The site on this bacterial pilin assembly protein posed a mixed chemical problem. Its helices carried acidic side chains close to aromatic and aliphatic ones, while its loops offered backbone groups for hydrogen bonding. A nanobody had to cover the nonpolar patches without leaving buried polar groups unpaired.

Target: MNAKQFVENWVKLRSELLLSFMNAHEESEVAARIAALELTPKQHEQLRAILDSVLRDTMYTLLLGLDGAASIGGEQQTYTLHDESGNLISDCGELEAAAWEAFHGQDQAPEGD

Starting nanobody: QVQLQESGGGLVQAGGSLKLSCTASGLTFSKYSMGWFRQIARKKREFVASIFSFIYMTNYLDSVKGRFIISRDDAKNTLYLQMNSLKPEDTAVYYCAALESPYGSRNEERYDYWGQGTQVTVSS

All structures were modelled, and every statement about binding rests on a predicted score for the interface, not a measurement. Numbering runs sequentially along each chain, without antibody conventions. Each variant edited the nanobody and was compared with its parent, the best design so far.

## Variant 1: positions 52, 56 and 99

The edits were Phe52→His and Tyr56→Arg in CDR2, and Leu99→Glu in CDR3. Phe52 had rested against target Leu64 and Ala70; the other two lacked steady partners. The variant ranked far worse, with no reliable binding geometry. A polar ring may have suited that nonpolar patch poorly, though either new charge could also have mattered.

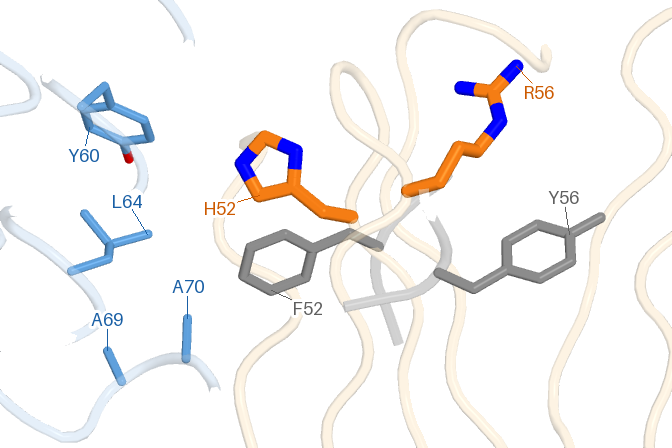
Phe52→His and Tyr56→Arg with target Leu64 and Ala70; in close-ups, old side chains are gray, new ones orange and target residues blue. Only one of the repeated predictions is pictured each time, with dashes for its possible hydrogen bonds; the description keeps to bonds found in a majority of the models.

## Variant 2: positions 103, 105 and 106

Tyr103→Thr, Ser105→Leu and Arg106→Ser altered CDR3. Tyr103 had hydrogen-bonded to target Asp57 and lain against Tyr60, Thr61 and His104. Ser105 had grazed target Glu96, while Arg106 had formed salt bridges with target Asp67 and Glu96 and touched Ala69. This combination scored far below the parent and could not be placed confidently. Shrinking two well-connected residues together probably removed too much support.

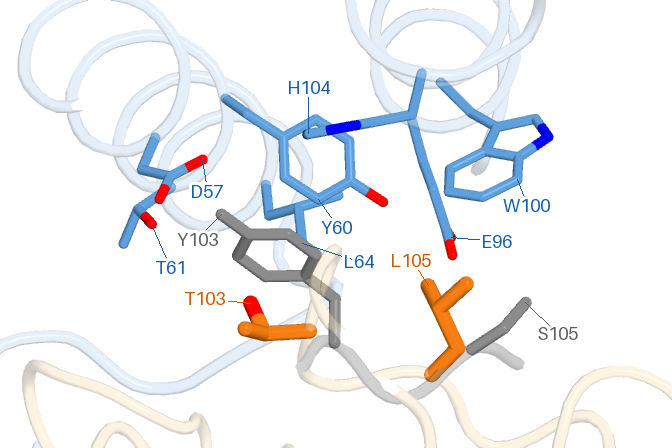
Tyr103→Thr and Ser105→Leu with target Asp57, Tyr60, Thr61 and Glu96.

## Variant 3: positions 105 and 110

Ser105→Gly removed the side chain near target Glu96, and Arg110→Leu replaced one lying against target Trp100. The pair was predicted to destabilize the complex greatly, and no dependable arrangement emerged. Glycine may have loosened CDR3, or leucine may have matched the indole less well than arginine's flat, charged tip.

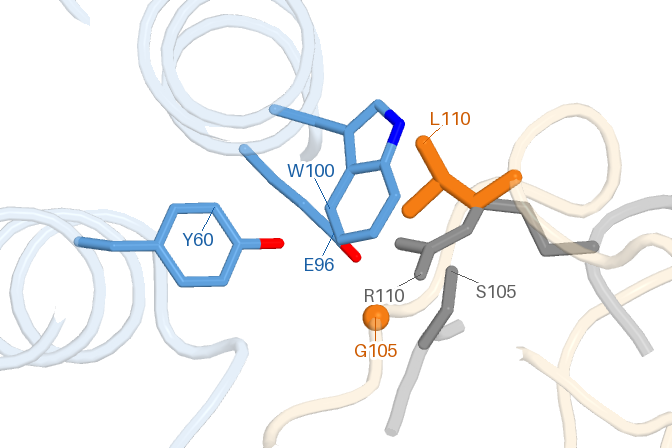
Arg110→Leu and Ser105→Gly with target Tyr60, Glu96 and Trp100.

## Variant 4: positions 102, 103 and 107

Pro102→Lys, Tyr103→His and Asn107→Arg came together in CDR3. Only Tyr103 had held steady contacts, on the target helix around Asp57 and Thr61. The variant ranked better and became the parent.

Lys102 formed a salt bridge with target Asp57, despite the like charge of target Arg56 nearby. His103 hydrogen-bonded to target Thr61 and fitted against Asp57, Tyr60 and Leu64, while Arg107 only brushed target Gly93 and Ala97. Binder Leu99 also settled onto target Trp100. The charge pair and the smaller polar ring plausibly helped, but their effects were not separated.

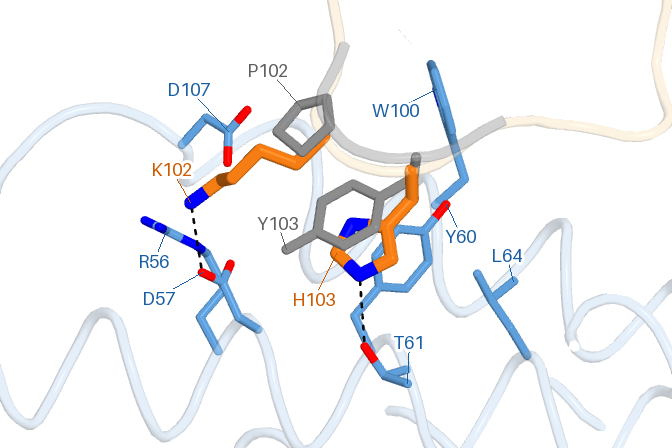
Tyr103→His and Pro102→Lys with target Arg56, Asp57, Tyr60, Thr61 and Leu64.

## Variant 5: positions 54 and 99

Phe54→Lys replaced a ring touching target Asp57 and Thr61, and Leu99→Ala shortened the side chain on target Trp100. The result scored far below the parent, its docking uncertain. Losing two nonpolar contacts likely outweighed any attraction between lysine and the aspartate.

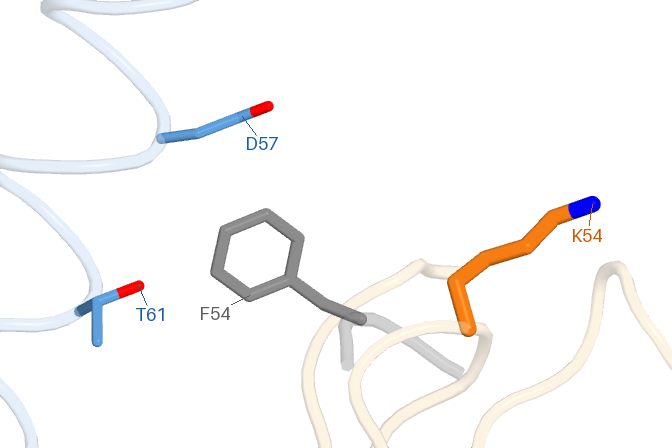
Phe54→Lys, laid onto the parent's pose, with target Asp57 and Thr61.

## Variant 6: positions 100 and 105

Glu100→Asp shortened a binder residue with no steady partner, and Ser105→Lys replaced one now hydrogen-bonded to target Glu96. A large destabilization was predicted, without a trustworthy pose. Although lysine complemented the acid's charge, it may have been too long for a spot where serine already reached.

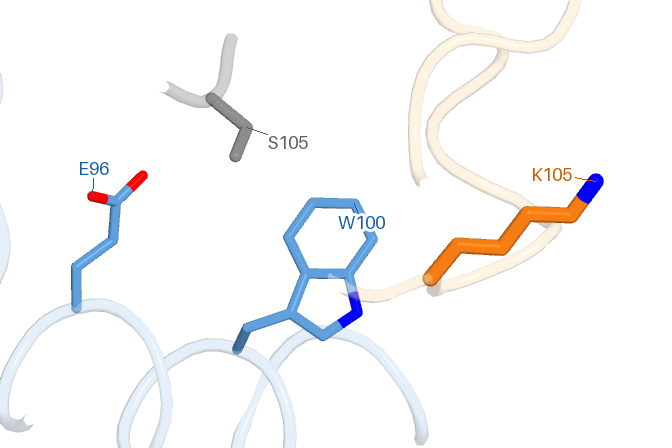
Ser105→Lys, laid onto the parent's pose, with target Glu96 and Trp100.

## Variant 7: positions 54 and 106

Phe54→Leu was paired with Arg106→Thr. Phe54 had touched target Asp57 and Thr61; Arg106 had bridged target Asp67 and Glu96, with backbone hydrogen bonds and a contact to Ala69. The variant scored above the parent, and both edits were carried forward.

Leu54 kept the contact with target Asp57, and binder His103 now lay against target Thr61. Thr106 sat against target Glu96, hydrogen-bonding through both backbone and side chain. The salt bridges were thus dispensable here, perhaps because a short hydroxyl side chain paired with the acid at less cost in flexibility.

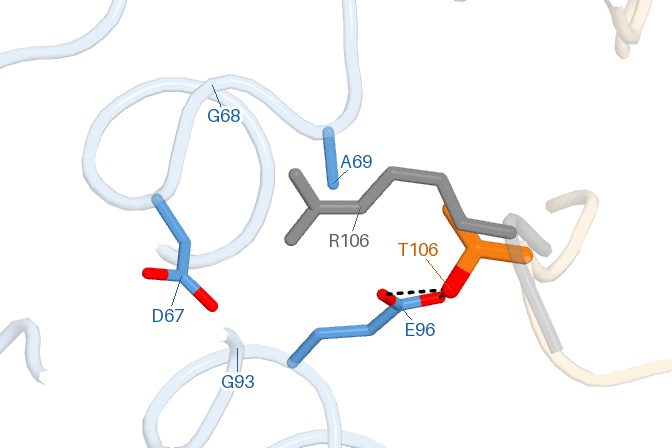
Arg106→Thr with target Asp67, Ala69 and Glu96.

## Variant 8: positions 31 and 99

Lys31→Phe changed a CDR1 residue touching target Ala109, and Leu99→Thr changed a partner of target Trp100. The design ranked far worse. Neither replacement found a steady contact, and binder His103, Ser105 and Thr106 each lost an interaction. Threonine may have been too short to brace CDR3 against the indole.

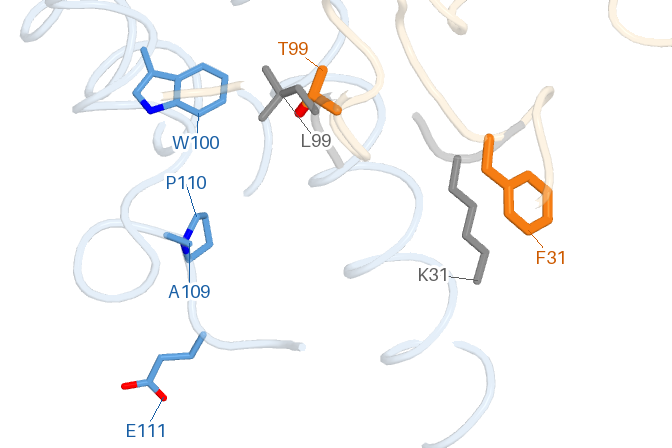
Lys31→Phe and Leu99→Thr with target Trp100 and Ala109.

## Variant 9: positions 99 and 101

Leu99→Trp enlarged the residue on target Trp100, while Ser101→Met removed a hydroxyl bonded to target Asp107. Together they were predicted to destabilize the complex severely, leaving its geometry unresolved. Crowding and the lost hydrogen bond were both plausible causes.

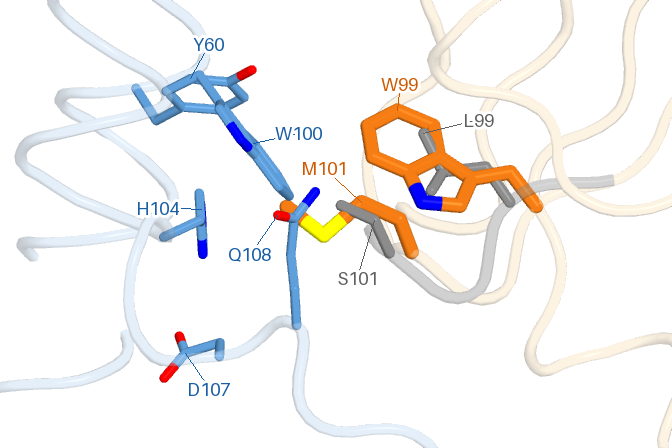
Ser101→Met and Leu99→Trp with target Trp100 and Asp107.

## Variant 10: positions 99 and 107

Leu99→Ile reshaped the side chain against target Trp100, and Arg107→Leu replaced one skimming target Gly93 and Ala97. This variant scored far below the parent. Yet Ile99 still met the tryptophan, and Leu107 rested on target Ala97. Binder Thr106 gained target Ala69, while binder Thr58 lost a hydrogen bond to target Ser71. These small shifts did not explain the drop.

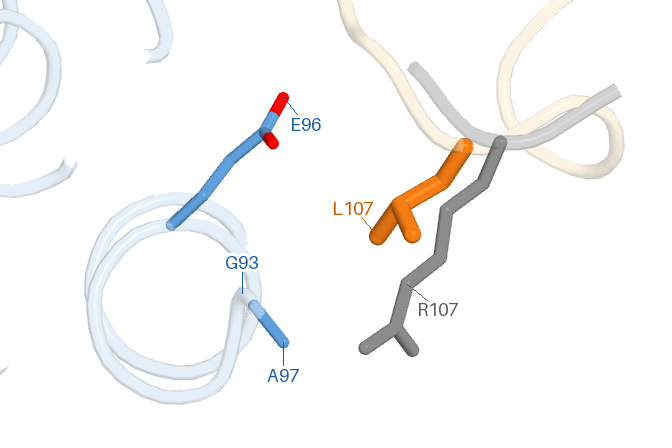
Arg107→Leu with target Gly93, Glu96 and Ala97.

## Variant 11: positions 104 and 107

Gly104→Asp accompanied Arg107→Leu. The glycine had lightly touched target Leu64 and Glu96, and the arginine target Gly93 and Ala97. The ranking was far worse, and no convincing complex formed in the model. A carboxylate between a leucine and another acid seemed unfavorable, although Leu107 had also appeared in the previous loss.

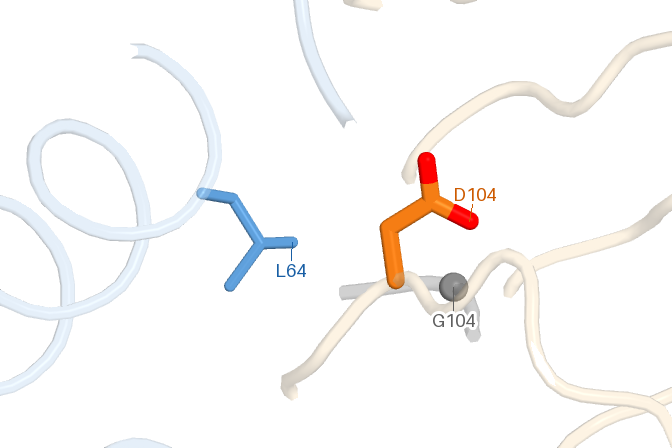
Gly104→Asp with target Leu64.

## Variant 12: positions 100, 102 and 104

The edits were Glu100→His, Lys102→Phe and Gly104→Pro. Glu100 had grazed target Gln108, and Gly104 target Leu64 and Glu96. Lys102 had paired with target Asp57 and made backbone hydrogen bonds with target Asp107. The variant scored far below the parent, with its placement in doubt. Phenylalanine could not keep the salt bridge, and proline may have distorted the loop.

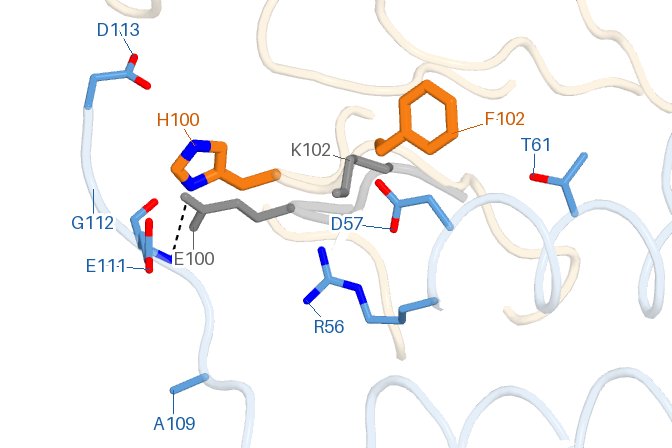
Lys102→Phe and Glu100→His with target Arg56, Asp57 and Glu111.

## Variant 13: positions 102 and 110

Lys102→Pro restored the starting residue in place of the link to target Asp57 and Asp107, and Arg110→Tyr changed a partner of target Trp100. The design ranked worse. Tyr110 kept the tryptophan contact, but Pro102 scarcely reached target Asp57. Lacking both a charge and a backbone NH, proline was the likelier cause.

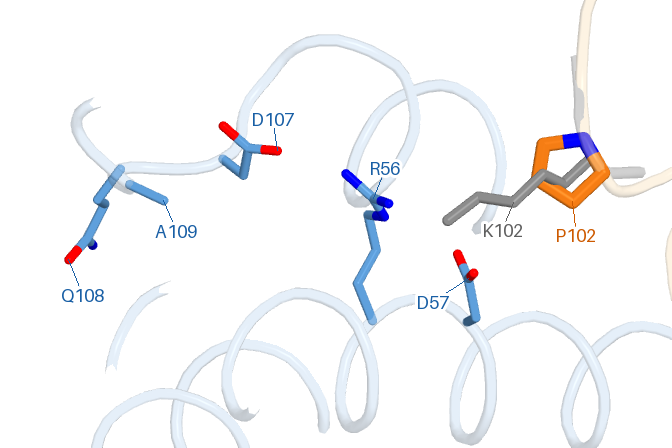
Lys102→Pro with target Arg56, Asp57 and Asp107.

## Variant 14: positions 100, 101 and 104

Glu100→Tyr, Ser101→Tyr and Gly104→Arg added bulk to CDR3. Ser101 had hydrogen-bonded to target Asp107; the others had only skimmed target Gln108, Leu64 and Glu96. The complex was predicted to be greatly destabilized and took no well-defined form. The loop probably lacked room for so much added volume.

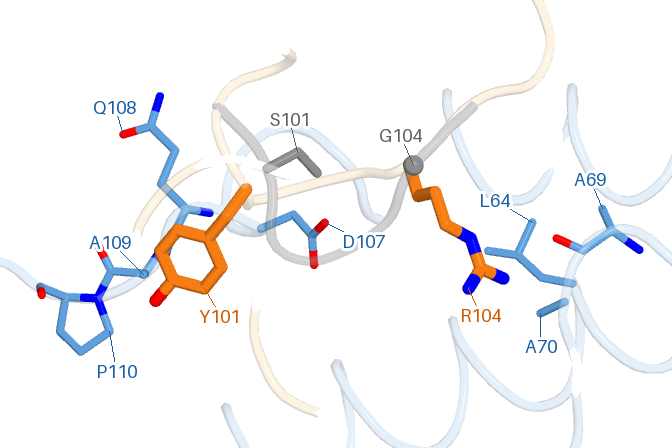
Gly104→Arg and Ser101→Tyr, laid onto the parent's pose, with target Leu64, Ala70 and Asp107.

## Variant 15: positions 57 and 110

Met57→Asn replaced a CDR2 residue lying on target Thr61, and Arg110→His replaced the arginine on target Trp100. The pair was predicted to stabilize the complex and was kept.

Asn57 hydrogen-bonded to the backbone of target Ser71, while His110 retained the tryptophan contact. Binder Thr58 lost one hydrogen bond to that serine, binder Asn59 traded its bond to target Gln76 for packing, and binder Thr106 reached target Ala69. An amide plausibly suited the target loop's backbone, though histidine may have shared the credit.

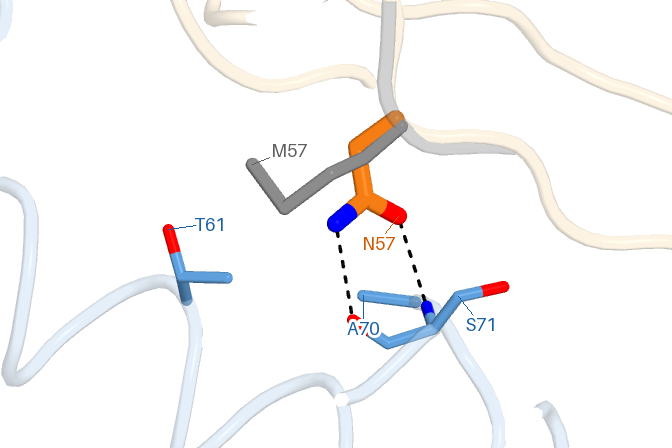
Met57→Asn with target Thr61, Ala70 and Ser71.

## Variant 16: positions 54, 57 and 110

Leu54→Phe, Asn57→Met and His110→Arg restored starting residues at contacts with target Asp57, Ser71 and Trp100, respectively. The variant ranked far worse. Phe54 and Met57 regained target Thr61, and Arg110 stayed on the tryptophan. However, binder Asn57's bond was gone, and binder His103 lost its bond to the backbone of target Asp57. The two larger CDR2 residues may have hindered the seating of His103.

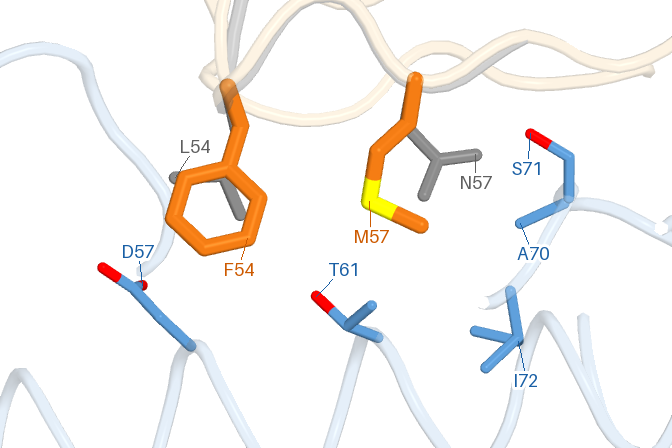
Asn57→Met and Leu54→Phe with target Asp57, Thr61 and Ser71.

## Variant 17: positions 54, 104 and 107

Leu54→Ile changed a contact with target Asp57. Gly104→Ala and Arg107→Tyr changed residues grazing target Glu96 and, respectively, Leu64 or Gly93 and Ala97. The variant scored about level with the parent, which was retained.

Ile54 and Ala104 preserved their predecessors' contacts. Tyr107 hydrogen-bonded to the backbone of target Gly93 and lay against Glu96 and Ala97, but binder Asn59 and Thr106 lost their hold on target Ala69. Gains and losses may have cancelled.

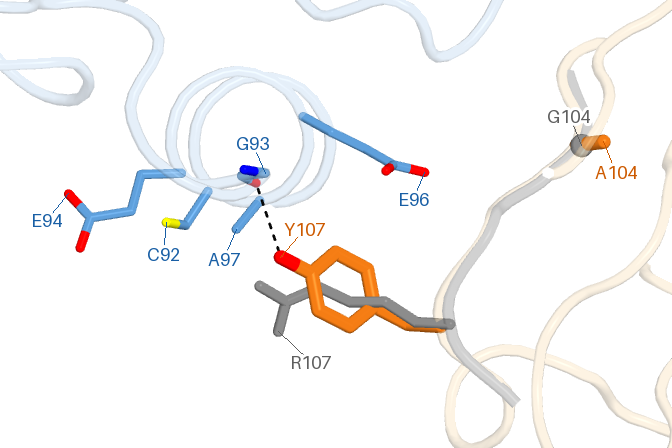
Arg107→Tyr and Gly104→Ala with target Gly93, Glu96 and Ala97.

## What the predictions favor

Variant 15 was the best overall, ranking far better than the start with a confidently modelled interface. It carried Phe54→Leu, Met57→Asn, Pro102→Lys, Tyr103→His, Arg106→Thr, Asn107→Arg and Arg110→His.

Final nanobody: QVQLQESGGGLVQAGGSLKLSCTASGLTFSKYSMGWFRQIARKKREFVASIFSLIYNTNYLDSVKGRFIISRDDAKNTLYLQMNSLKPEDTAVYYCAALESKHGSTREEHYDYWGQGTQVTVSS

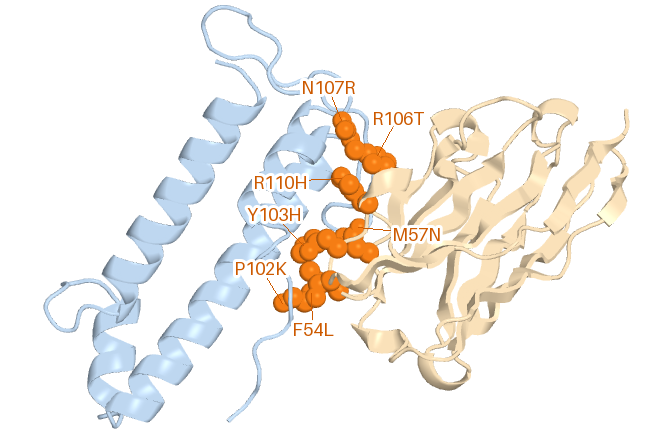
The final complex, with the target pale blue, the binder pale orange and side chains differing from the start as orange spheres.

In CDR3, the predictions favored a positive charge at 102 for target Asp57 and a compact polar ring at 103 against target Tyr60, Thr61 and Leu64. Small hydroxyl side chains served the acids: binder Ser101 for target Asp107, and Ser105 and Thr106 for target Glu96. Target Trp100 was best met by binder Leu99 and His110.

In CDR2, they favored Phe52 on target Leu64 and Ala70, a medium aliphatic residue at 54, and an amide at 57. Binder Thr58, Asn59, Tyr60 and Lys65 completed the hydrogen bonding to the target loop at Ala69, Ser71 and Gln76.

Because edits always came in groups, the cautions remain inferences. The predictions argued against replacing binder Leu99, removing the charge at 102, exchanging the serines at 101 and 105, putting leucine at 107, or placing anything larger than alanine at 104.